Side-chain substitutions in a minibinder against a Pedobacter DUF1653 protein

The target was a DUF1653 domain-containing protein from Pedobacter, and the sequence used may represent a single domain of it.

Target sequence: MMGESFHFKLRGAIYEVIPEEENTYTIFKMGAEYLQILKNSNHKWMRIDYKTDLPVVEENDEVEDIGAVIDQHFLK

Starting binder, a helical minibinder of 92 residues: SEKEKIQKGIYEILVYFLKKAGVEAEEKDVEEEALRIYDSLSEESKEFVPEVVEKLRNGDYKGAEEFMDEKAPELKDRAEYKVLKIKKKLKQ

In silico complex, binder last:
């Protein structure tokens, strides 16, 4: 289910979240396109590598933190 | 060749996830996305492709997914992502 875009502040930076289809989100940081992230079938947040257009398995605290905000925002 | 075997194996894995999602796709689109997965996978993940395929061919679908979750999560994540991409393309 696709929601409305929203913004939030994390560690002094302003992020904007643009929901896309299929659990994919485009993230702006301080007004600039920054990341595309995806929540997989195991509920893990991943970054999409723009060169390969594929999810990257990596430890990324920022992606996890952004993902947690998204989860909380759309939680009913 | 081993490369061709692994590429064909990734194709079969992608077909499995497409069927699971109820998505019908043209063979050429599936082949294209399977090749992109092959090109980007680690060698470690590629080594597990034959075992996943064997499980799928034996009808052990749950076992295949659990094996990927444990040994080759990269493979499953990328296959599932490509199903989403194919599905999105078909909507257009």
């Amino acid at each position: 289910m696709m929601g409305e875009s929203f913004h939030f502040k994390l560690r002094g930076a302003i992020y904007e979240v643009i929901p896309e289809e299929e659990n994919t989100y485009t993230i702006f940081k301080m007004g600039a396109e920054y990341l595309q992230i995806l929540k997989n079938s195991n509920h893990k947040w991943m970054r999409i590598d723009y060169k390969t257009d594929l999810p990257v398995v990596e430890e990324n605290d920022e992606v996890e933190d952004i993902g947690a905000v998204i989860d909380q925002h759309f939680l009913k | 060749s081993e490369k061709e075997k692994i590429q064909k194996g990734i194709y079969e894995i992608l077909v499995y996830f497409l069927k699971k999602a109820g998505v019908e796709a043209e063979e050429k689109d599936v082949e294209e996305e399977a090749l992109r997965i092959y090109d980007s996978l680690s060698e470690e993940s590629k080594e597990f492709v034959p075992e996943v395929v064997e499980k799928l061919r034996n009808g052990d679908y749950k076992g295949a997914e659990e094996f990927m979750d444990e040994k080759a999560p990269e493979l499953k994540d990328r296959a599932e992502y490509k199903v989403l991409k194919i599905k999105k393309k078909l909507k257009q």

The site spanned several strands and adjoining loops of the target. It offered nonpolar surface at Leu38, Met46, Ile48, Leu54 and Pro55, a polar stretch at Asn40, Ser41 and Asn42, and negative charge at Glu21, Glu22 and Asp53. The starting binder met it mainly through helix 5.

All structures and all effects of sequence changes were inferred from computation rather than measured. Each variant was built on and compared with the template, meaning the best design so far, which at first was the starting binder.

Variant 1. With Tyr81Lys and Lys82His in helix 5, the binder was predicted to rank below the template. Tyr81 had rested against target Leu38, Ile48, Asp53, Leu54 and Pro55 and hydrogen-bonded to Asp53, while Lys82 had lain against Leu54. The variant could not be placed reliably on the target. Loss of the aromatic ring was a plausible cause, but the two substitutions were not separated.

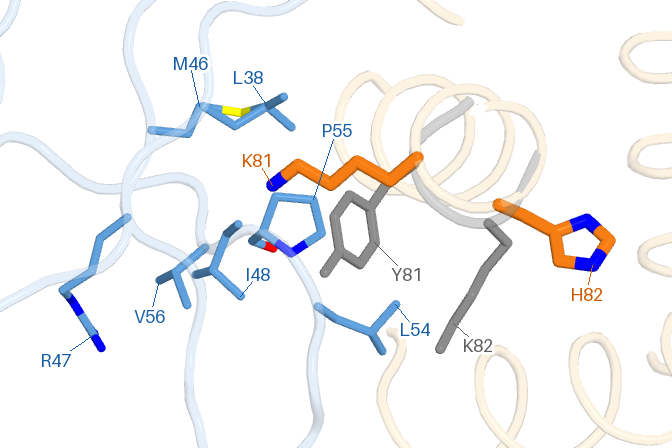
Tyr81Lys and Lys82His laid onto the template's pose near target Leu38, Ile48, Leu54 and Pro55, with old side chains gray, new ones orange and target residues blue. Dashes in these pictures mark polar contacts in a single prediction; the text follows the consensus of the predictions, so the two can differ.

Variant 2. Judged against the template, the variant carrying Glu80Asp and Lys91Glu had a looser predicted hold. In helix 5, Glu80 had hydrogen-bonded to target Ser41, and Lys91 had formed salt bridges with target Glu21 and Glu22. No dependable binding mode emerged. Shortening one side chain or turning the other into an acid facing two acids could each have contributed.

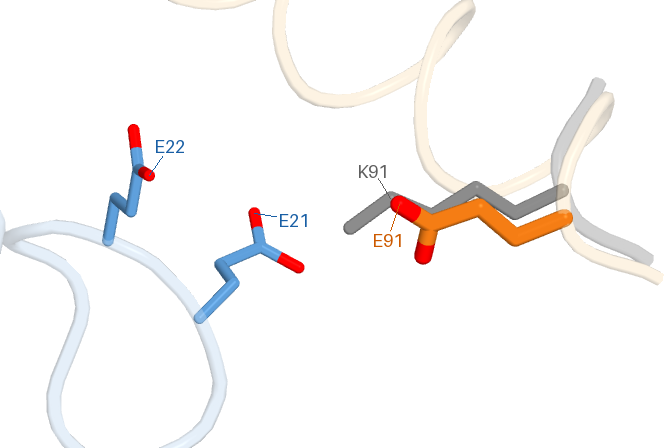
Lys91Glu beside target Glu21 and Glu22.

Variant 3. Checked in silico, Ser40Thr with Tyr81Ala looked like a downgrade. Binder Ser40, in helix 2, had only grazed target Leu54, whereas Tyr81 had covered much of the nonpolar patch. The new contacts were uncertain. Cutting the ring back to a methyl group seemed the likelier cause, although neither substitution was tested alone.

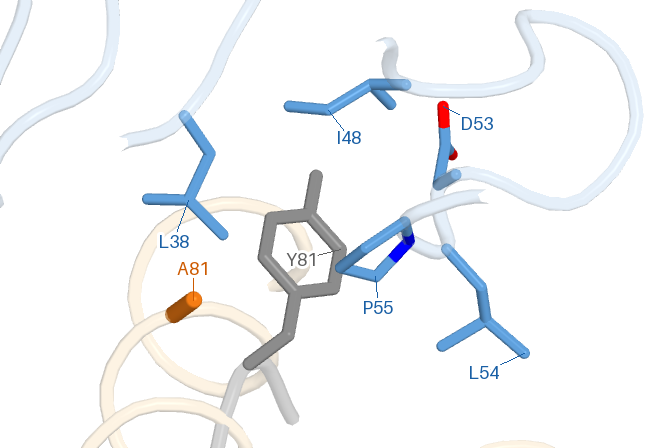
Tyr81Ala among target Leu38, Ile48, Asp53, Leu54 and Pro55.

Variant 4. Grafting Lys85Ser onto the template loosened its modelled grip. Lys85, in helix 5, had formed a salt bridge with target Asp53, and the variant had no well-defined placement. Serine is short and neutral, so the result suggested that this charge pairing mattered.

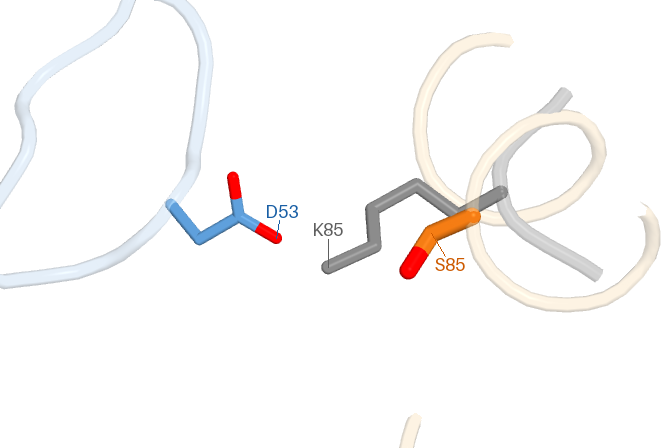
Lys85Ser beside target Asp53.

Variant 5. Asp77Met produced looser predicted binding than the template. From helix 5, Asp77 had hydrogen-bonded to target Asn40 and leaned against Met46. Methionine might have suited that nonpolar neighbor, but it probably could not replace the hydrogen bond, and the modelled complex was unreliable.

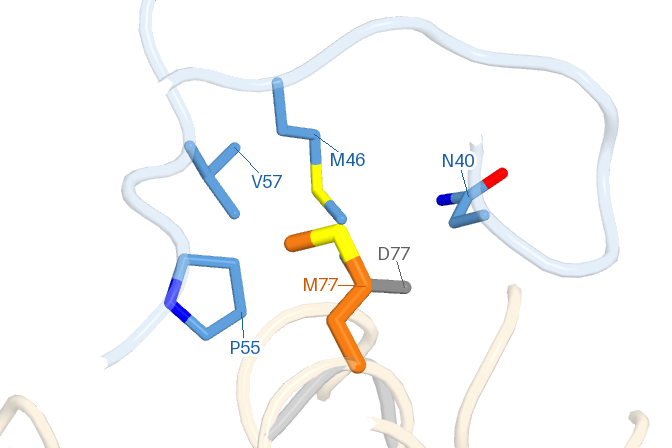
Asp77Met laid onto the template's pose near target Asn40, Met46, Pro55 and Val57.

Variant 6. With Leu84Tyr, the binder was expected to rank below the template. Leu84, in helix 5, had sat against target Glu22. The tyrosine's contacts could not be established, but its larger, rigid ring may have fitted poorly in a space suited to an aliphatic side chain.

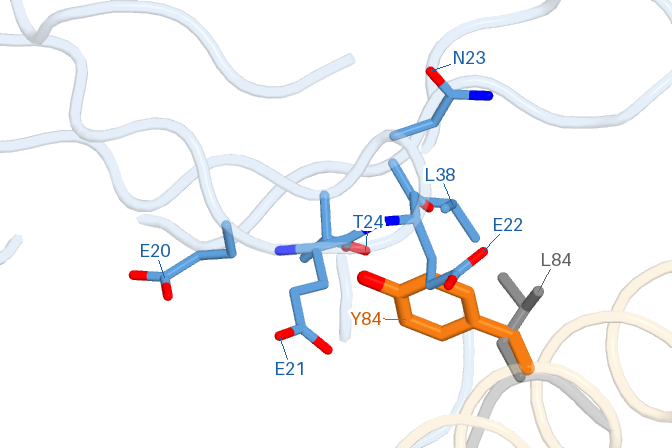
Leu84Tyr laid onto the template's pose near target Glu21, Glu22, Thr24 and Leu38.

Variant 7. Judged against the template, the Asp69Thr variant's computed hold was looser. Asp69 had reached from helix 4 to hydrogen-bond with target Asn42. The variant found no convincing position on the target. Threonine can form hydrogen bonds too, but it may have lacked the carboxylate's reach and geometry.

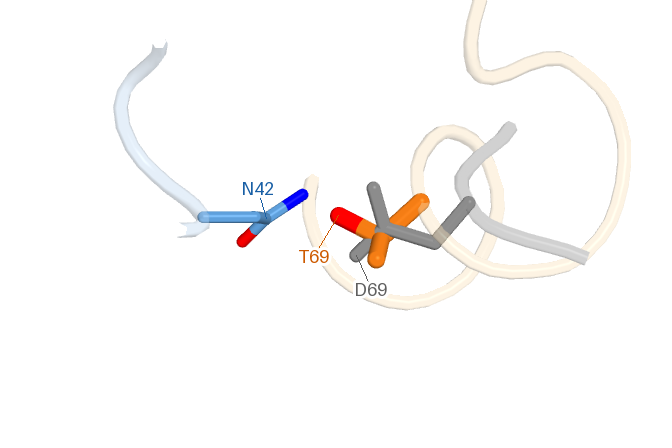
Asp69Thr beside target Asn42.

Variant 8. Checked in silico, Lys76Arg with Lys87Ser appeared to be a step down. These helix 5 lysines had made only glancing contact, Lys76 with target Ser41 and Asn42, and Lys87 with target Glu22. The variant's placement was uncertain, and such light contacts did not explain the loss.

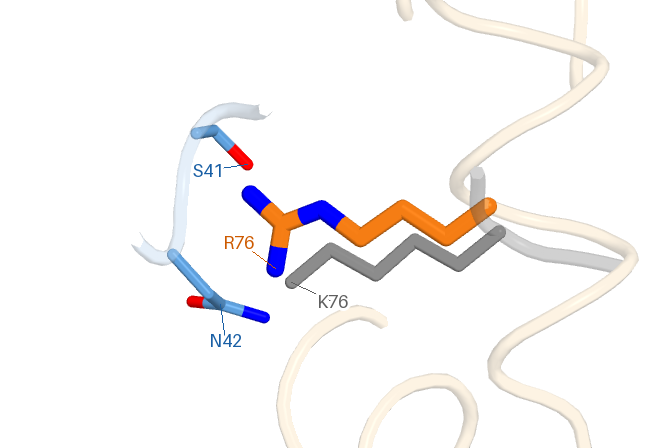
Lys76Arg beside target Ser41 and Asn42.

Variant 9. Grafting Asp77Glu onto the template weakened its predicted grip. The charge was preserved, yet no trustworthy complex was obtained. Together with the methionine result, this suggested that contact with target Asn40 and Met46 depended on aspartate's short length as well as its polarity.

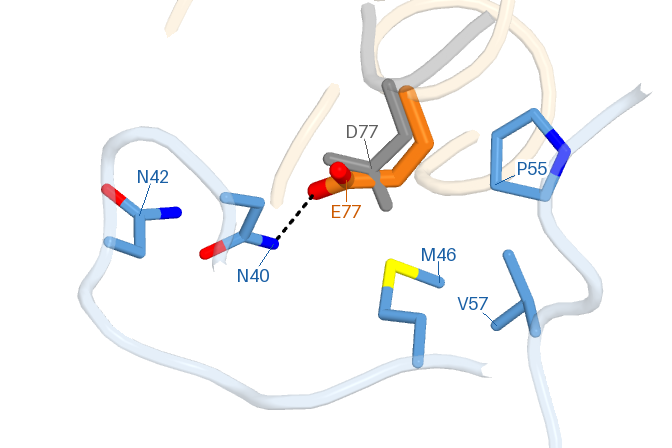
Asp77Glu near target Asn40, Asn42 and Met46.

Variant 10. Leu84Asn gave looser computed binding than the template. A smaller, polar amide replaced the leucine that had lain against target Glu22, and the binding mode became unclear. Glutamate has a hydrocarbon stem beneath its charge, which may explain why leucine did better here than either asparagine or tyrosine.

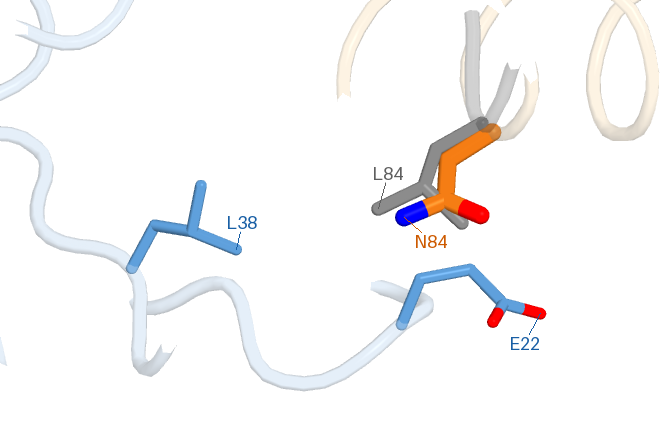
Leu84Asn near target Glu22 and Leu38.

Variant 11. With Glu80Asp alone, the binder was predicted to rank below the template. Its position on the target was unresolved. Aspartate is one methylene shorter and probably could not maintain the hydrogen bond to target Ser41. Because this substitution was unfavorable by itself, variant 2 did not establish a separate cost for Lys91Glu.

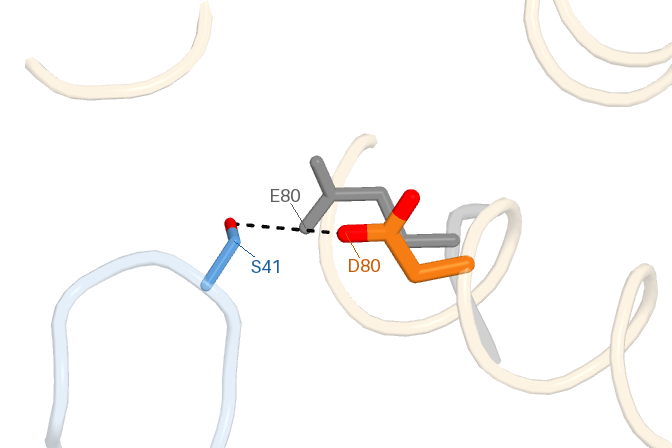
Glu80Asp beside target Ser41.

Variant 12. Judged against the template, the Glu74Ala variant's predicted hold was firmer. Neither side chain at this helix 5 position touched the target consistently, so contacts did not explain the gain. Alanine favors helices and may have steadied this one. Glu74Ala was carried forward in the new template.

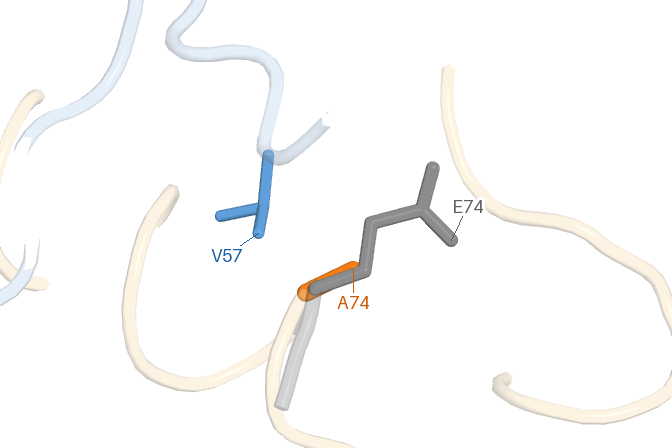
Glu74Ala shown with target Val57.

Variant 13. Checked in silico, Lys82Arg looked like a large upgrade. In the current template, Lys82 only brushed target Asp53 and Leu54. Arginine formed a salt bridge with Asp53, hydrogen-bonded to its backbone and lay against Leu54, probably because its broad guanidinium group can engage several acceptors at once. Elsewhere, binder Arg36 gained contact with Leu54, and binder Arg78 gained a hydrogen bond to the backbone of target Pro55. Lys82Arg joined the template.

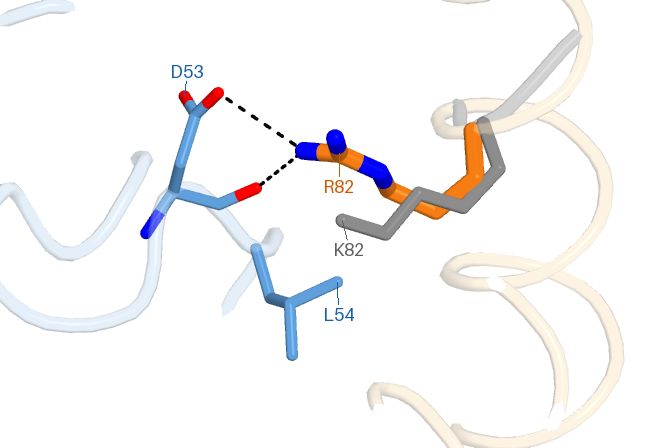
Lys82Arg beside target Asp53 and Leu54.

Variant 14. Grafting Tyr81Ile onto the template greatly loosened its modelled grip. Tyr81 had contacted target Ile48, Asp53, Leu54 and Pro55 and hydrogen-bonded to Asp53, and without it the binder could not be positioned reliably. This single substitution suggested that nonpolar character was not enough. Like lysine and alanine, isoleucine lacks tyrosine's flat ring and hydroxyl.

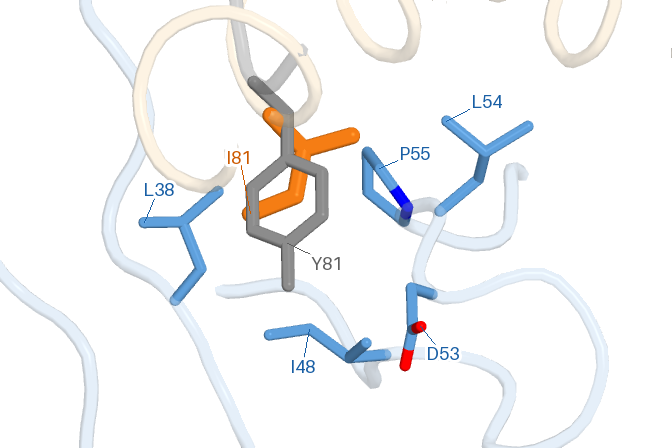
Tyr81Ile among target Leu38, Ile48, Asp53, Leu54 and Pro55.

Variant 15. Asp77Leu produced far looser predicted binding than the template. Leucine still rested against target Asn40 and Met46, but the hydrogen bond to Asn40 was gone. Since leucine branches much as aspartate does, the result implied that packing could not stand in for the polar interaction.

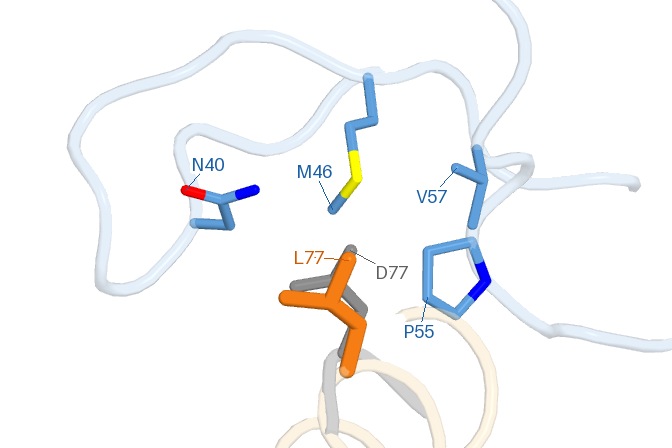
Asp77Leu near target Asn40, Met46, Pro55 and Val57.

Variant 16. With Ser40Asn and Leu84Ile, the binder was predicted to rank above the template. Where serine had scarcely reached target Leu54, the binder's new Asn40 settled against both Thr52 and Leu54. Ile84 kept the contact with target Glu22 and added Glu21. Binder Arg36 also gained a hydrogen bond to the backbone of Thr52. Both substitutions broadened the interface, so neither could be credited alone, and both entered the template.

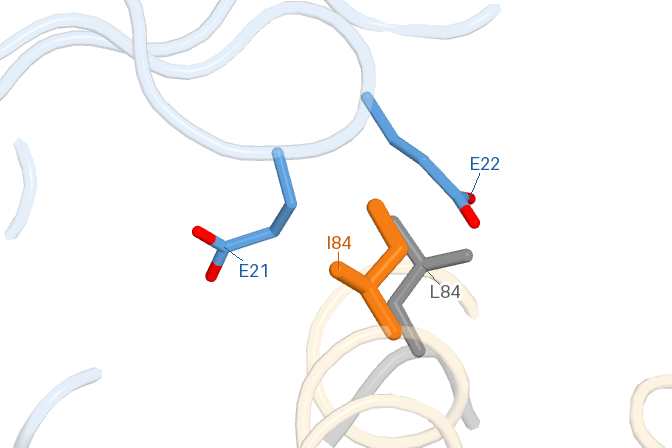
Leu84Ile beside target Glu21 and Glu22.

Variant 17. Judged against the template, the Arg36Tyr variant's computed hold was looser. At this helix 2 position, tyrosine kept both the hydrogen bond to the backbone of target Thr52 and the contact with Leu54. However, binder Asn40 no longer rested against Thr52. That neighboring loss, or the removal of positive charge near an acidic site, may have accounted for the decline.

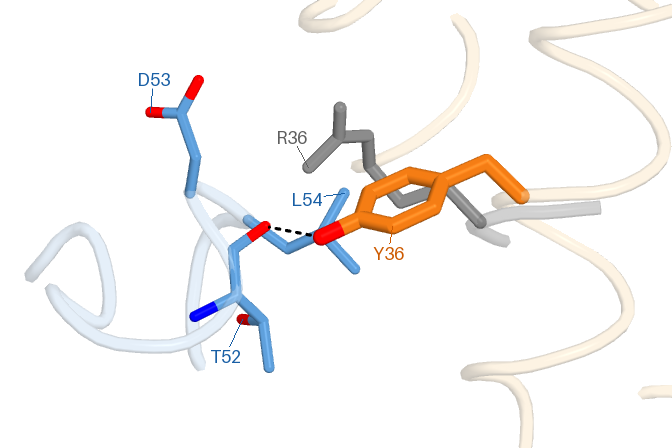
Arg36Tyr near target Thr52, Asp53 and Leu54.

Variant 18. Checked in silico, Arg36Asp with Arg78Lys looked like a severe downgrade. Both arginines had lain against target Leu54 and hydrogen-bonded to the target's backbone, Arg36 at Thr52 and Arg78, from helix 5, at Pro55. No credible binding mode remained. Aspartate may have been repelled by target Asp53, and lysine may have replaced arginine's contacts poorly, but their shares were unknown.

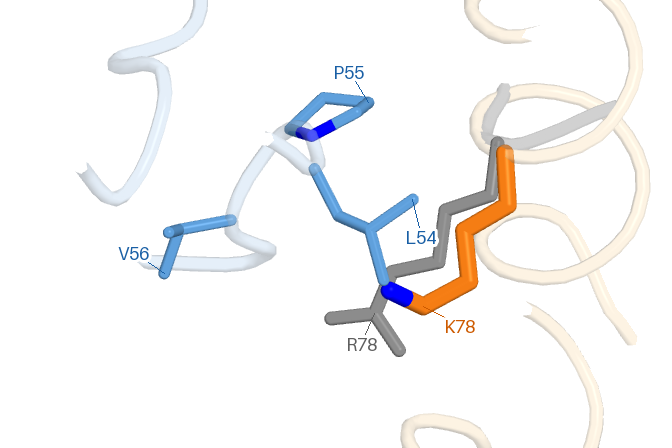
Arg78Lys laid onto the template's pose near target Leu54, Pro55 and Val56.

Variant 19. Lys76Tyr produced much looser predicted binding than the template. Lysine had only skimmed target Ser41 and Asn42, whereas tyrosine hydrogen-bonded to Ser41. The contacts therefore did not explain the result, a reminder that an added hydrogen bond need not improve a design.

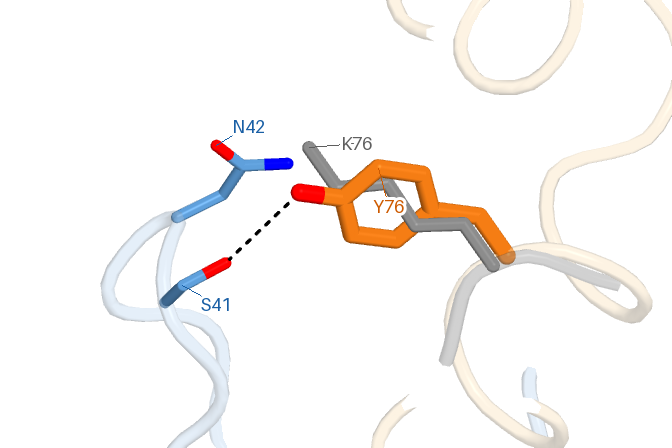
Lys76Tyr beside target Ser41 and Asn42.

The best design overall was variant 16, which carried Ser40Asn, Glu74Ala, Lys82Arg and Leu84Ile. It was predicted to rank far above the starting binder, and its interface was modelled with confidence.

Final sequence: SEKEKIQKGIYEILVYFLKKAGVEAEEKDVEEEALRIYDNLSEESKEFVPEVVEKLRNGDYKGAEEFMDEKAPALKDRAEYRVIKIKKKLKQ

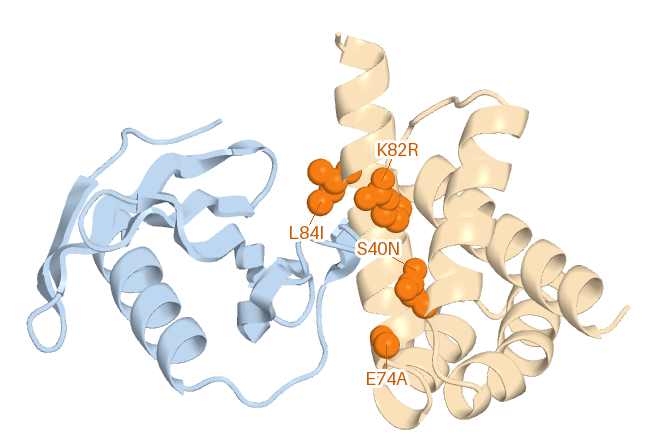
The whole final complex, with the target pale blue, the binder pale orange and the side chains that differ from the start as orange spheres.

The predictions favored an interface centered on target Asp53, Leu54 and Pro55. Binder Tyr81 supplied a ring for packing and a hydroxyl for Asp53, while Arg82 and Lys85 paired with that acid. Arginines at binder positions 36, 78 and 82 each combined contact with Leu54 and a hydrogen bond to the target's backbone. Along the polar stretch, the predictions favored acids of particular lengths, with binder Asp77 facing target Asn40, Glu80 facing Ser41, and Asp69 facing Asn42.

Near target Glu21 and Glu22, the preferred binder had an aliphatic residue at position 84, with Lys87 and Lys88 providing salt bridges. Isoleucine at 84 was favored jointly with asparagine at binder position 40, and alanine at 74 helped without any steady contact. The predictions argued against removing the binder's ring at 81 or its positive charge at 36 or 85, lengthening the acid at 77 or making it nonpolar, and shortening the acid at 80. They also disfavored threonine at 69, asparagine at 84, and tyrosine at 76 or 84.